Interviewer: What chemical problem does this site pose?

Designer: The target, a putative T6SS immunity periplasmic lipoprotein from Tatumella, presents strands and loops where greasy and aromatic side chains lie among charges of both signs. A nanobody has to cover the former without stranding the latter. All structures and binding outcomes here are computed, not measured, and may be mistaken.

Interviewer: Here are the sequences, numbered sequentially along each chain rather than by an antibody scheme.

Target: MKIYLLAALALLTGCCGRSGNVPETRQAVTVLQGNGPCITYAASPGDILLSAEFIRESGKGDNFYKSLISSRPVIKKGECLPVFGFHFEPAEQYNAYYLISNLNHPRKLILKSVFTLPGDHFGPAGVGP

Starting nanobody: QVQLVESGGGLVQAGGSLRLSCAASGFTSSFLFVWWYRQAPGKEREWVAAIFRLGLFTWYADSVKGRFTISRDNAKNTVYLQMNSLKPEDTAVYYCNVEKDVSQDSSKFYWGQGTQVTVSA

Co-folded model of the target and the binder:
């Protein structure tokens, strides 16, 4: 009896997927606190921060980038990731990217967060700048 | 709209070099990676190299490590693939690909049309 079913073609999904050496990207948990984000994730023991980037989605303004390769601060579970005193403009959408490694197993992880702080609305519309 | 144009392909003898370019227009600040992929006749498309964000972090497939270098000129919105010590096995159509980060979707991909690289023995 011959089986004519071509059961071997289920692997075409993810044809543009990443290799095992390229870090996976994971969405962080983001809660807005006061005038800034608290960005967290399920950190593993020994996780260290290698870099942080903050990008305004509009493409306008300065991007923020900080390399932490020499200091490699350890990240504790439940703590907000550092934002380094960066001023986030209200009503602007930002992408945050953190590159994470681990002291015990040297694989990398990219955390991302997309957020918009509440707008600041002044008197007549369009006043300033 | 992101548009990608590859150039720099051609015919080259084994041991030679080529430099591929991927020029991007309509660029936004939210893209996550630029990738090079290749596809040989009768084979599946395979990853070659990746460059993350501002270009400080790069990764390579084992088959090209040490021979190929991915780089980025942010002022020109252009990504390069320098290919040295080329082998007949490197013969393929090479594609650049931008992986754009979107709100809930981490994988929106934009492809160039590809550039043919042919390495003769």
């Amino acid at each position: 009896m011959k089986i004519y079913l071509l059961a071997a073609l289920a692997l075409l999904t993810g044809c543009c997927g990443r290799s095992g050496n390229v870090p996976e990207t994971r969405q962080a948990v983001t809660v807005l606190q006061g005038n800034g984000p608290c960005i967290t994730y399920a950190a593993s023991p020994g996780d260290i921060l290698l870099s942080a980037e903050f990008i305004r989605e509009s493409g306008k303004g300065d991007n923020f980038y900080k390399s932490l390769i020499s200091s490699r601060p350890v990240i504790k579970k439940g703590e907000c990731l550092p934002v380094f005193g960066f001023h986030f403009e209200p009503a602007e959408q930002y992408n945050a990217y953190y590159l994470i490694s681990n002291l015990n197993h040297p694989r990398k992880l990219i955390l991302k967060s997309v957020f918009t702080l509440p707008g600041d609305h002044f008197g007549p519309a369009g006043v300033g700048p | 709209q992101v548009q990608l144009v590859e150039s720099g392909g051609g015919l080259v003898q084994a041991g030679g070099s080529l430099r591929l370019s991927c020029a991007a227009s309509g660029f936004t600040s939210s893209f996550l990676f630029v990738w090079w992929y290749r596809q040989a006749p009768g084979k599946e498309r395979e990853w070659v190299a990746a460059i993350f964000r501002l270009g400080l972090f790069t990764w390579y497939a084992d088959s090209v490590k040490g021979r190929f270098t991915i780089s980025r000129d942010n002022a020109k919105n252009t990504v390069y693939l320098q290919m040295n010590s080329l082998k007949p096995e490197d013969t393929a159509v090479y594609y650049c690909n931008v992986e754009k980060d979107v709100s809930q979707d981490s994988s929106k991909f934009y492809w160039g049309q590809g550039t043919q690289v042919t390495v003769s023995a």

What does the nanobody's L56→H/D105→S do?

Designer: In CDR2, L56 rests on target Y65, while D105 in CDR3 has no steady partner. The pair is predicted to be helpful and becomes the incumbent. H56 keeps the Y65 contact, S105 grazes target Q27, and a shifted pose brings binder F52 onto target Y97. Neither replacement can claim the credit alone.

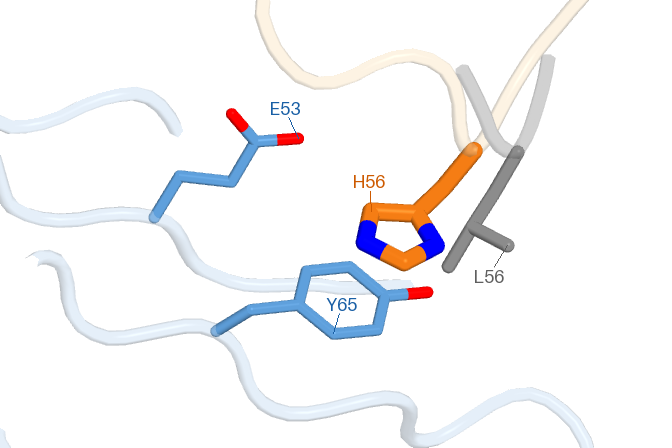
L56→H near target E53 and Y65, with the old side chain gray, the new one orange and target residues blue. In every panel, a dashed line is a polar contact in that particular model; the text follows the consensus of the predictions, so the two can differ.

Interviewer: And V34→I/L54→G?

Designer: V34 in CDR1 makes no lasting contact; L54 in CDR2 lies against target E53 and N63. The modelled interaction gets weaker. I34 also has no partner, G54 only brushes the target, and binder D101 loses its hydrogen bond to target Y97. A bulkier residue 34 may disturb the loops indirectly.

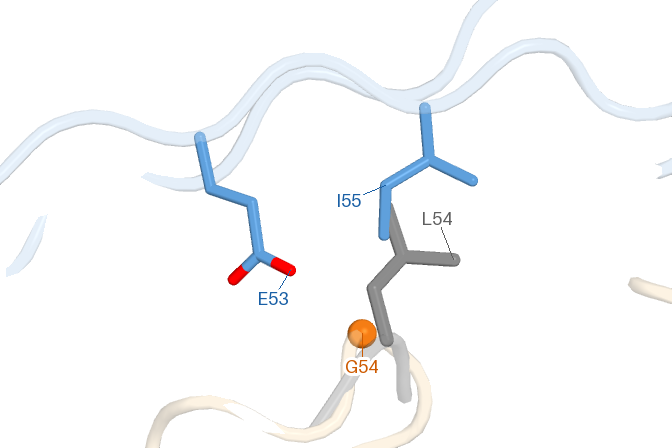
L54→G near target E53 and I55, with the old binder laid onto the new pose.

Interviewer: What about S29→Q/F33→R in CDR1?

Designer: S29 skims target E57, and F33 covers target R18, V22 and I110. This is a large predicted loss. Q29 grazes target I55, while R33 hydrogen-bonds to target T25 and the P23 backbone in a shifted pose. Those bonds probably cannot repay the lost hydrophobic cover.

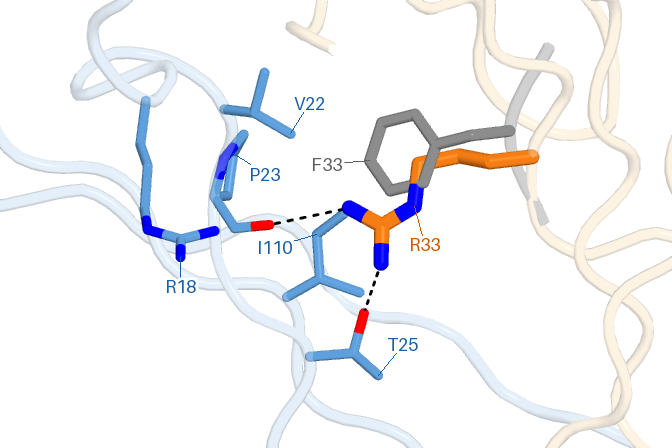
F33→R among target R18, V22, P23, T25 and I110.

Interviewer: How does F33→I/D101→E fare?

Designer: F33 covers that same patch, and D101 in CDR3 hydrogen-bonds to target Y97 and forms a salt bridge with target K112. The variant is predicted to be harmful. E101 keeps both links, but the pose moves and I33 meets Y97 instead. Isoleucine may lack the ring's reach.

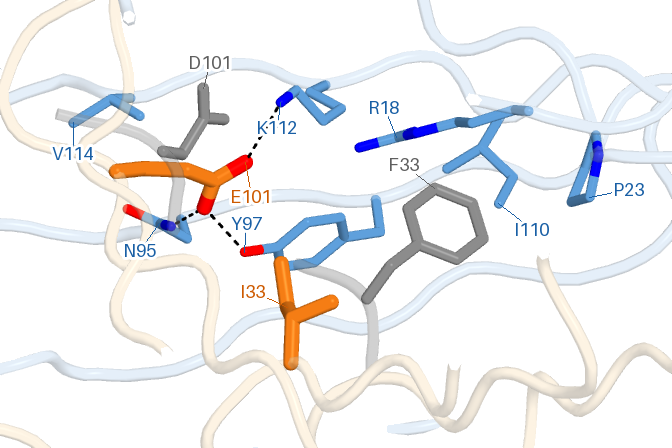
F33→I/D101→E with target R18, Y97, I110 and K112.

Interviewer: And D101→N/S105→P?

Designer: D101 holds target Y97 and K112; S105 is just within reach of target Q27. The modelled interaction gets much weaker. N101 hydrogen-bonds to target N95, Y97 and K112 but cannot form a salt bridge, and binder E99 loses its own with target R18. Both the missing charge and proline's rigidity could contribute.

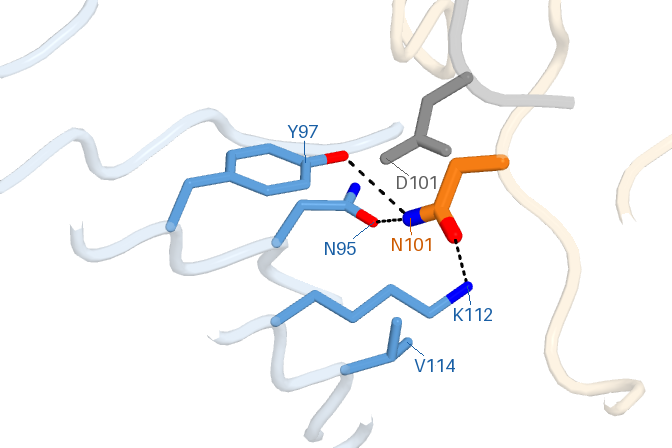
D101→N beside target N95, Y97 and K112.

Interviewer: What happens with F52→Y/K100→N?

Designer: F52 in CDR2 sits against target Y97 and I110, and K100 in CDR3 lightly touches target E57. The predicted loss is large. The model cannot place this variant reliably, so its contacts offer no explanation.

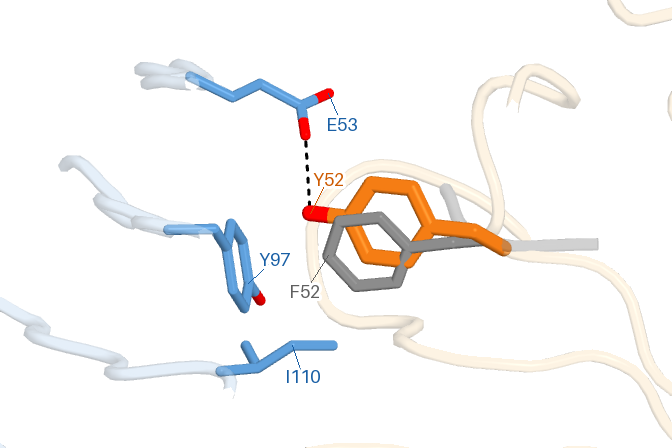
F52→Y with target E53, Y97 and I110.

Interviewer: What of L32→K/L54→G?

Designer: L32 in CDR1 leans on target Y97, and L54 on target E53 and N63. This is a predicted gain, and the new incumbent. K32 stays on Y97 and hydrogen-bonds to target T25, while binder K100 forms a salt bridge with target E57. G54 makes little contact but may give its neighbours room. Its earlier loss evidently depends on its companion replacement.

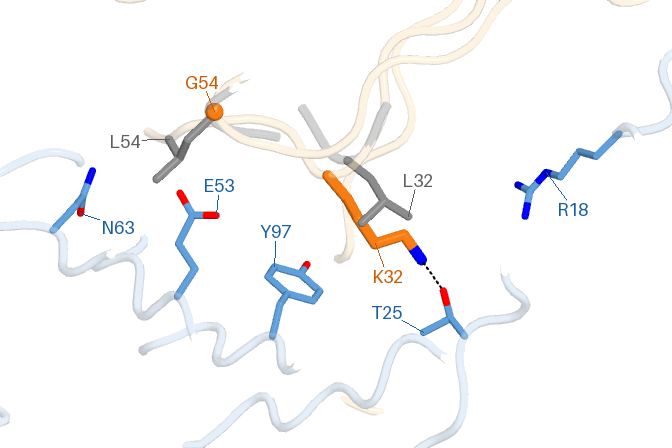
L32→K/L54→G near target T25, E53, N63 and Y97.

Interviewer: And S29→G/R53→Y?

Designer: S29 now hydrogen-bonds to target E57. R53 in CDR2 lies along target I55 and Y97 and pairs with target E53. The variant is predicted to be very harmful. G29 bonds to E57 through the backbone, and Y53 touches I55 and hydrogen-bonds to target N63. Losing a positive charge beside two glutamates is a likely cost.

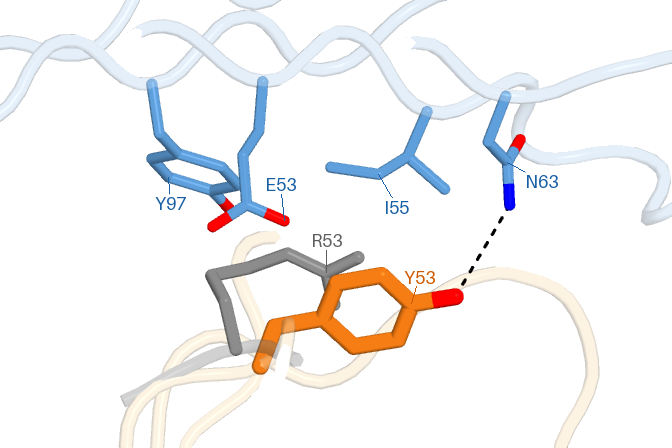
R53→Y among target E53, I55, N63 and Y97.

Interviewer: What does F57→L/S107→T do?

Designer: F57 in CDR2 spans target S51, I69 and L99; S107 in CDR3 grazes target K112. The pair is predicted to be harmless, with no clear gain, so the incumbent stays. L57 keeps only L99, and T107 has no steady partner. Binder R53 gains links to target E57 and Y97, perhaps offsetting contacts that binder K32 loses.

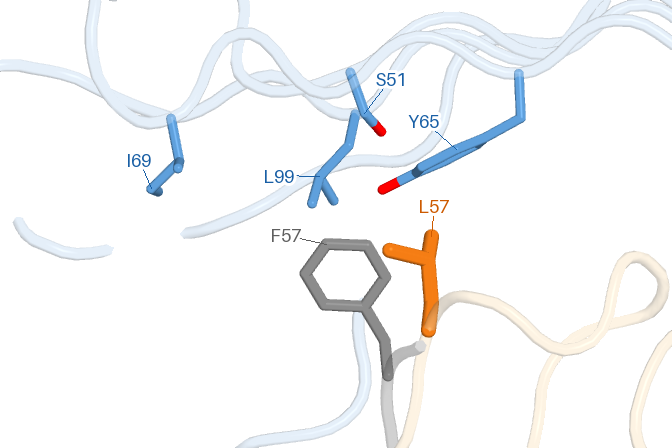
F57→L near target S51, Y65, I69 and L99.

Interviewer: How about F52→L/D101→E?

Designer: F52 touches target Y97 and I110, while D101 engages target N95, Y97 and K112. The modelled interaction gets far weaker. In a shifted pose, L52 misses I110 and E101 retains only the K112 salt bridge. Both positions may be sensitive to shape, even when their chemistry is preserved.

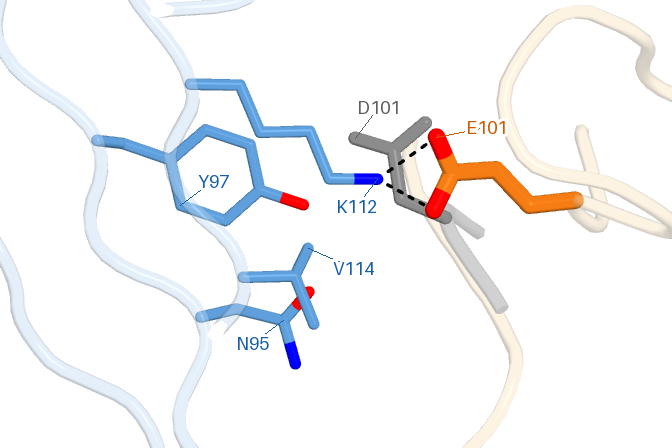
D101→E beside target N95, Y97 and K112.

Interviewer: And K32→L/H56→R?

Designer: K32 contacts target T25 and Y97, and H56 rests on target Y65. A large loss is predicted. L32 keeps Y97 and R56 keeps Y65, but the pose shifts and binder Q104 loses hydrogen bonds to target Q27 and A28. The local contacts do little to explain so large a drop.

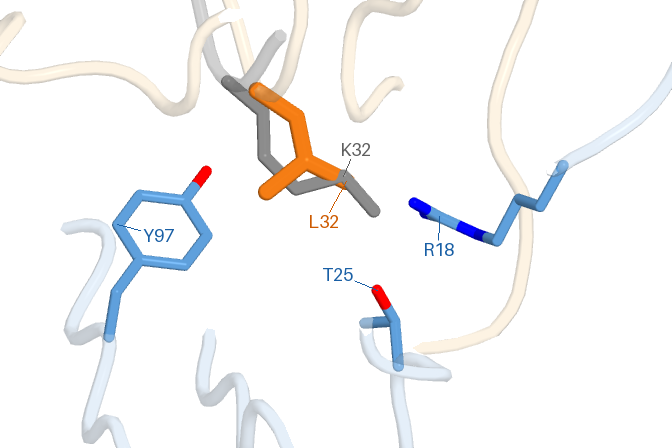
K32→L near target R18, T25 and Y97.

Interviewer: What about H56→R/Q104→P?

Designer: H56 lies on target Y65, and Q104 in CDR3 hydrogen-bonds to target Q27, A28, K112 and V114. This is predicted to be strongly harmful. R56 still meets Y65, while P104 keeps only the K112 bond and a contact with V114. Proline lacks both glutamine's amide and a backbone NH, which may matter, though arginine 56 now features in two large losses.

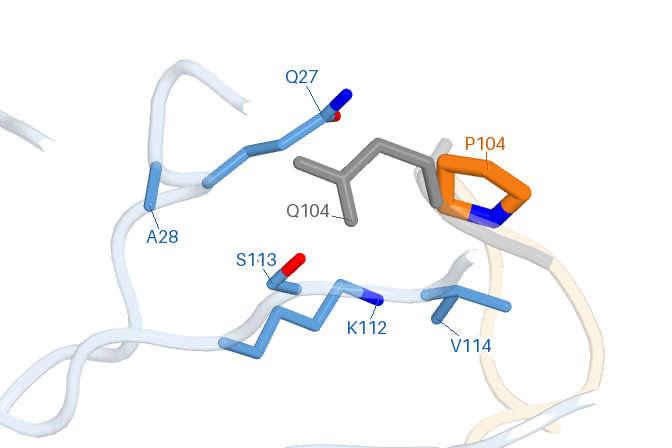
Q104→P beside target Q27, A28, K112 and V114.

Interviewer: And F52→Y/F57→Y?

Designer: F52 meets target Y97 and I110; F57 meets target S51, I69 and L99. The modelled interaction weakens greatly. Y52 trades Y97 for L99, and Y57 keeps L99 but otherwise reaches target K108. Added hydroxyls may sit poorly on this largely greasy surface.

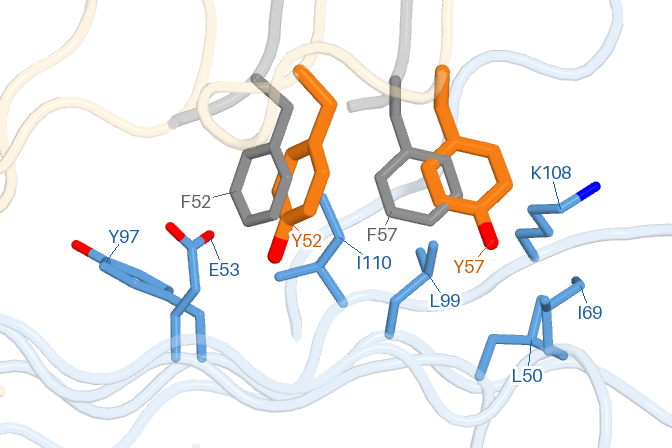
F52→Y/F57→Y among target I69, Y97, L99, K108 and I110.

Interviewer: What happens with K32→L/F57→L?

Designer: K32 touches target T25 and Y97, and F57 target S51, I69 and L99. The modelled interaction gets stronger, making this the incumbent. L32 keeps Y97 and L57 keeps L99. As the pose shifts, binder R53 swaps target E53 for E57 and hydrogen-bonds to Y97, which may suit it better. Lysine 32 thus looks dispensable, casting more suspicion on arginine 56 in the earlier losses.

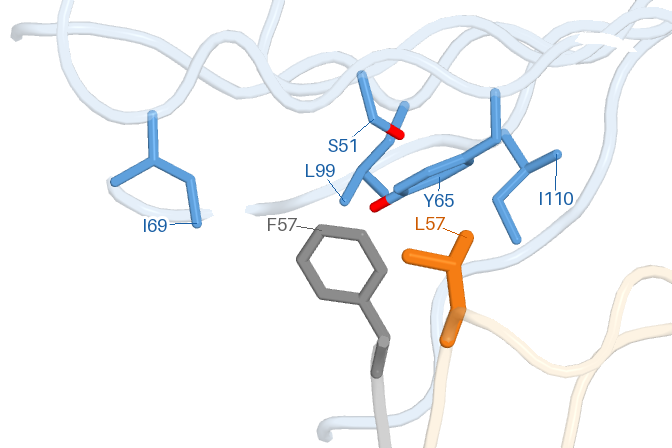
F57→L with target S51, I69, L99 and I110.

Interviewer: How does L57→V/N97→Y fare?

Designer: L57 rests on target L99, and the binder's N97 in CDR3 has no steady contact. The result is a predicted loss. The new tyrosine reaches target C15 and G17, but V57 only skims L99 and its surroundings. Valine may be too short, and extra loop contacts need not compensate.

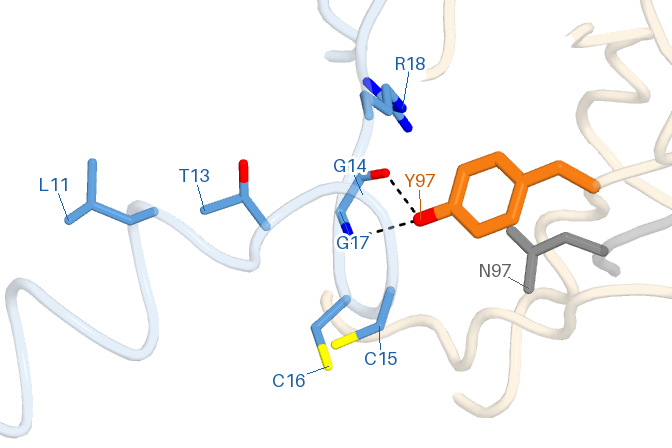
N97→Y near target C15, G17 and R18.

Interviewer: And S30→Y/G54→D?

Designer: S30 in CDR1 grazes target E57, and G54 target E53 and I55. The pair is predicted to be very harmful. Y30 lies on I55 and E57, D54 meets target Y65, and binder R53 switches from E57 back to E53. The tyrosine may crowd that salt bridge, and aspartate adds negative charge near an acidic patch.

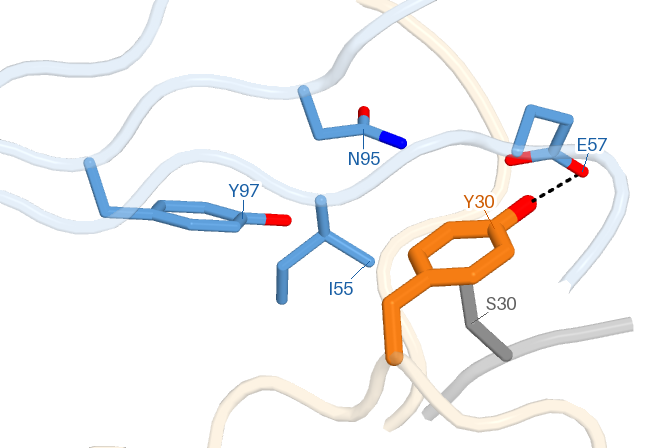
S30→Y beside target I55, E57 and Y97.

Interviewer: Which design comes out best overall?

Designer: The incumbent carrying L54→G/L56→H/F57→L/D105→S, with leucine restored at 32. It is a large predicted gain over the start, and its interface is confidently modelled.

Final nanobody: QVQLVESGGGLVQAGGSLRLSCAASGFTSSFLFVWWYRQAPGKEREWVAAIFRGGHLTWYADSVKGRFTISRDNAKNTVYLQMNSLKPEDTAVYYCNVEKDVSQSSSKFYWGQGTQVTVSA

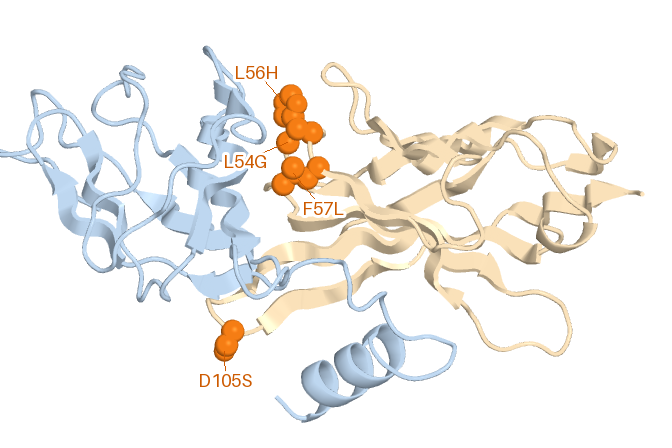
The final complex, with the target pale blue, the binder pale orange and side chains that differ from the start as orange spheres.

Interviewer: So what does this target want from a binder?

Designer: The predictions favor a hydrophobic centre, with binder F33 on target V22 and T25, F52 on target Y97 and I110, and leucines 32 and 57 on target Y97 and L99 respectively. Binder W35, W47 and W59, never varied, cover the target loop around V22. Complementary charges surround this centre: binder R53 with target E57, binder E99 with target R18, and binder D101 with target K112. The binder also does well with glycine at 54, histidine at 56 against target Y65, and glutamine at 104 against target Q27.

The predictions disfavor replacing the binder's phenylalanines at 33 and 52, removing the charge at 53 or 101, and lengthening 101. They also discourage arginine at 56, aspartate at 54 and proline at 104 or 105. Because every replacement comes paired with another, these preferences remain inferences.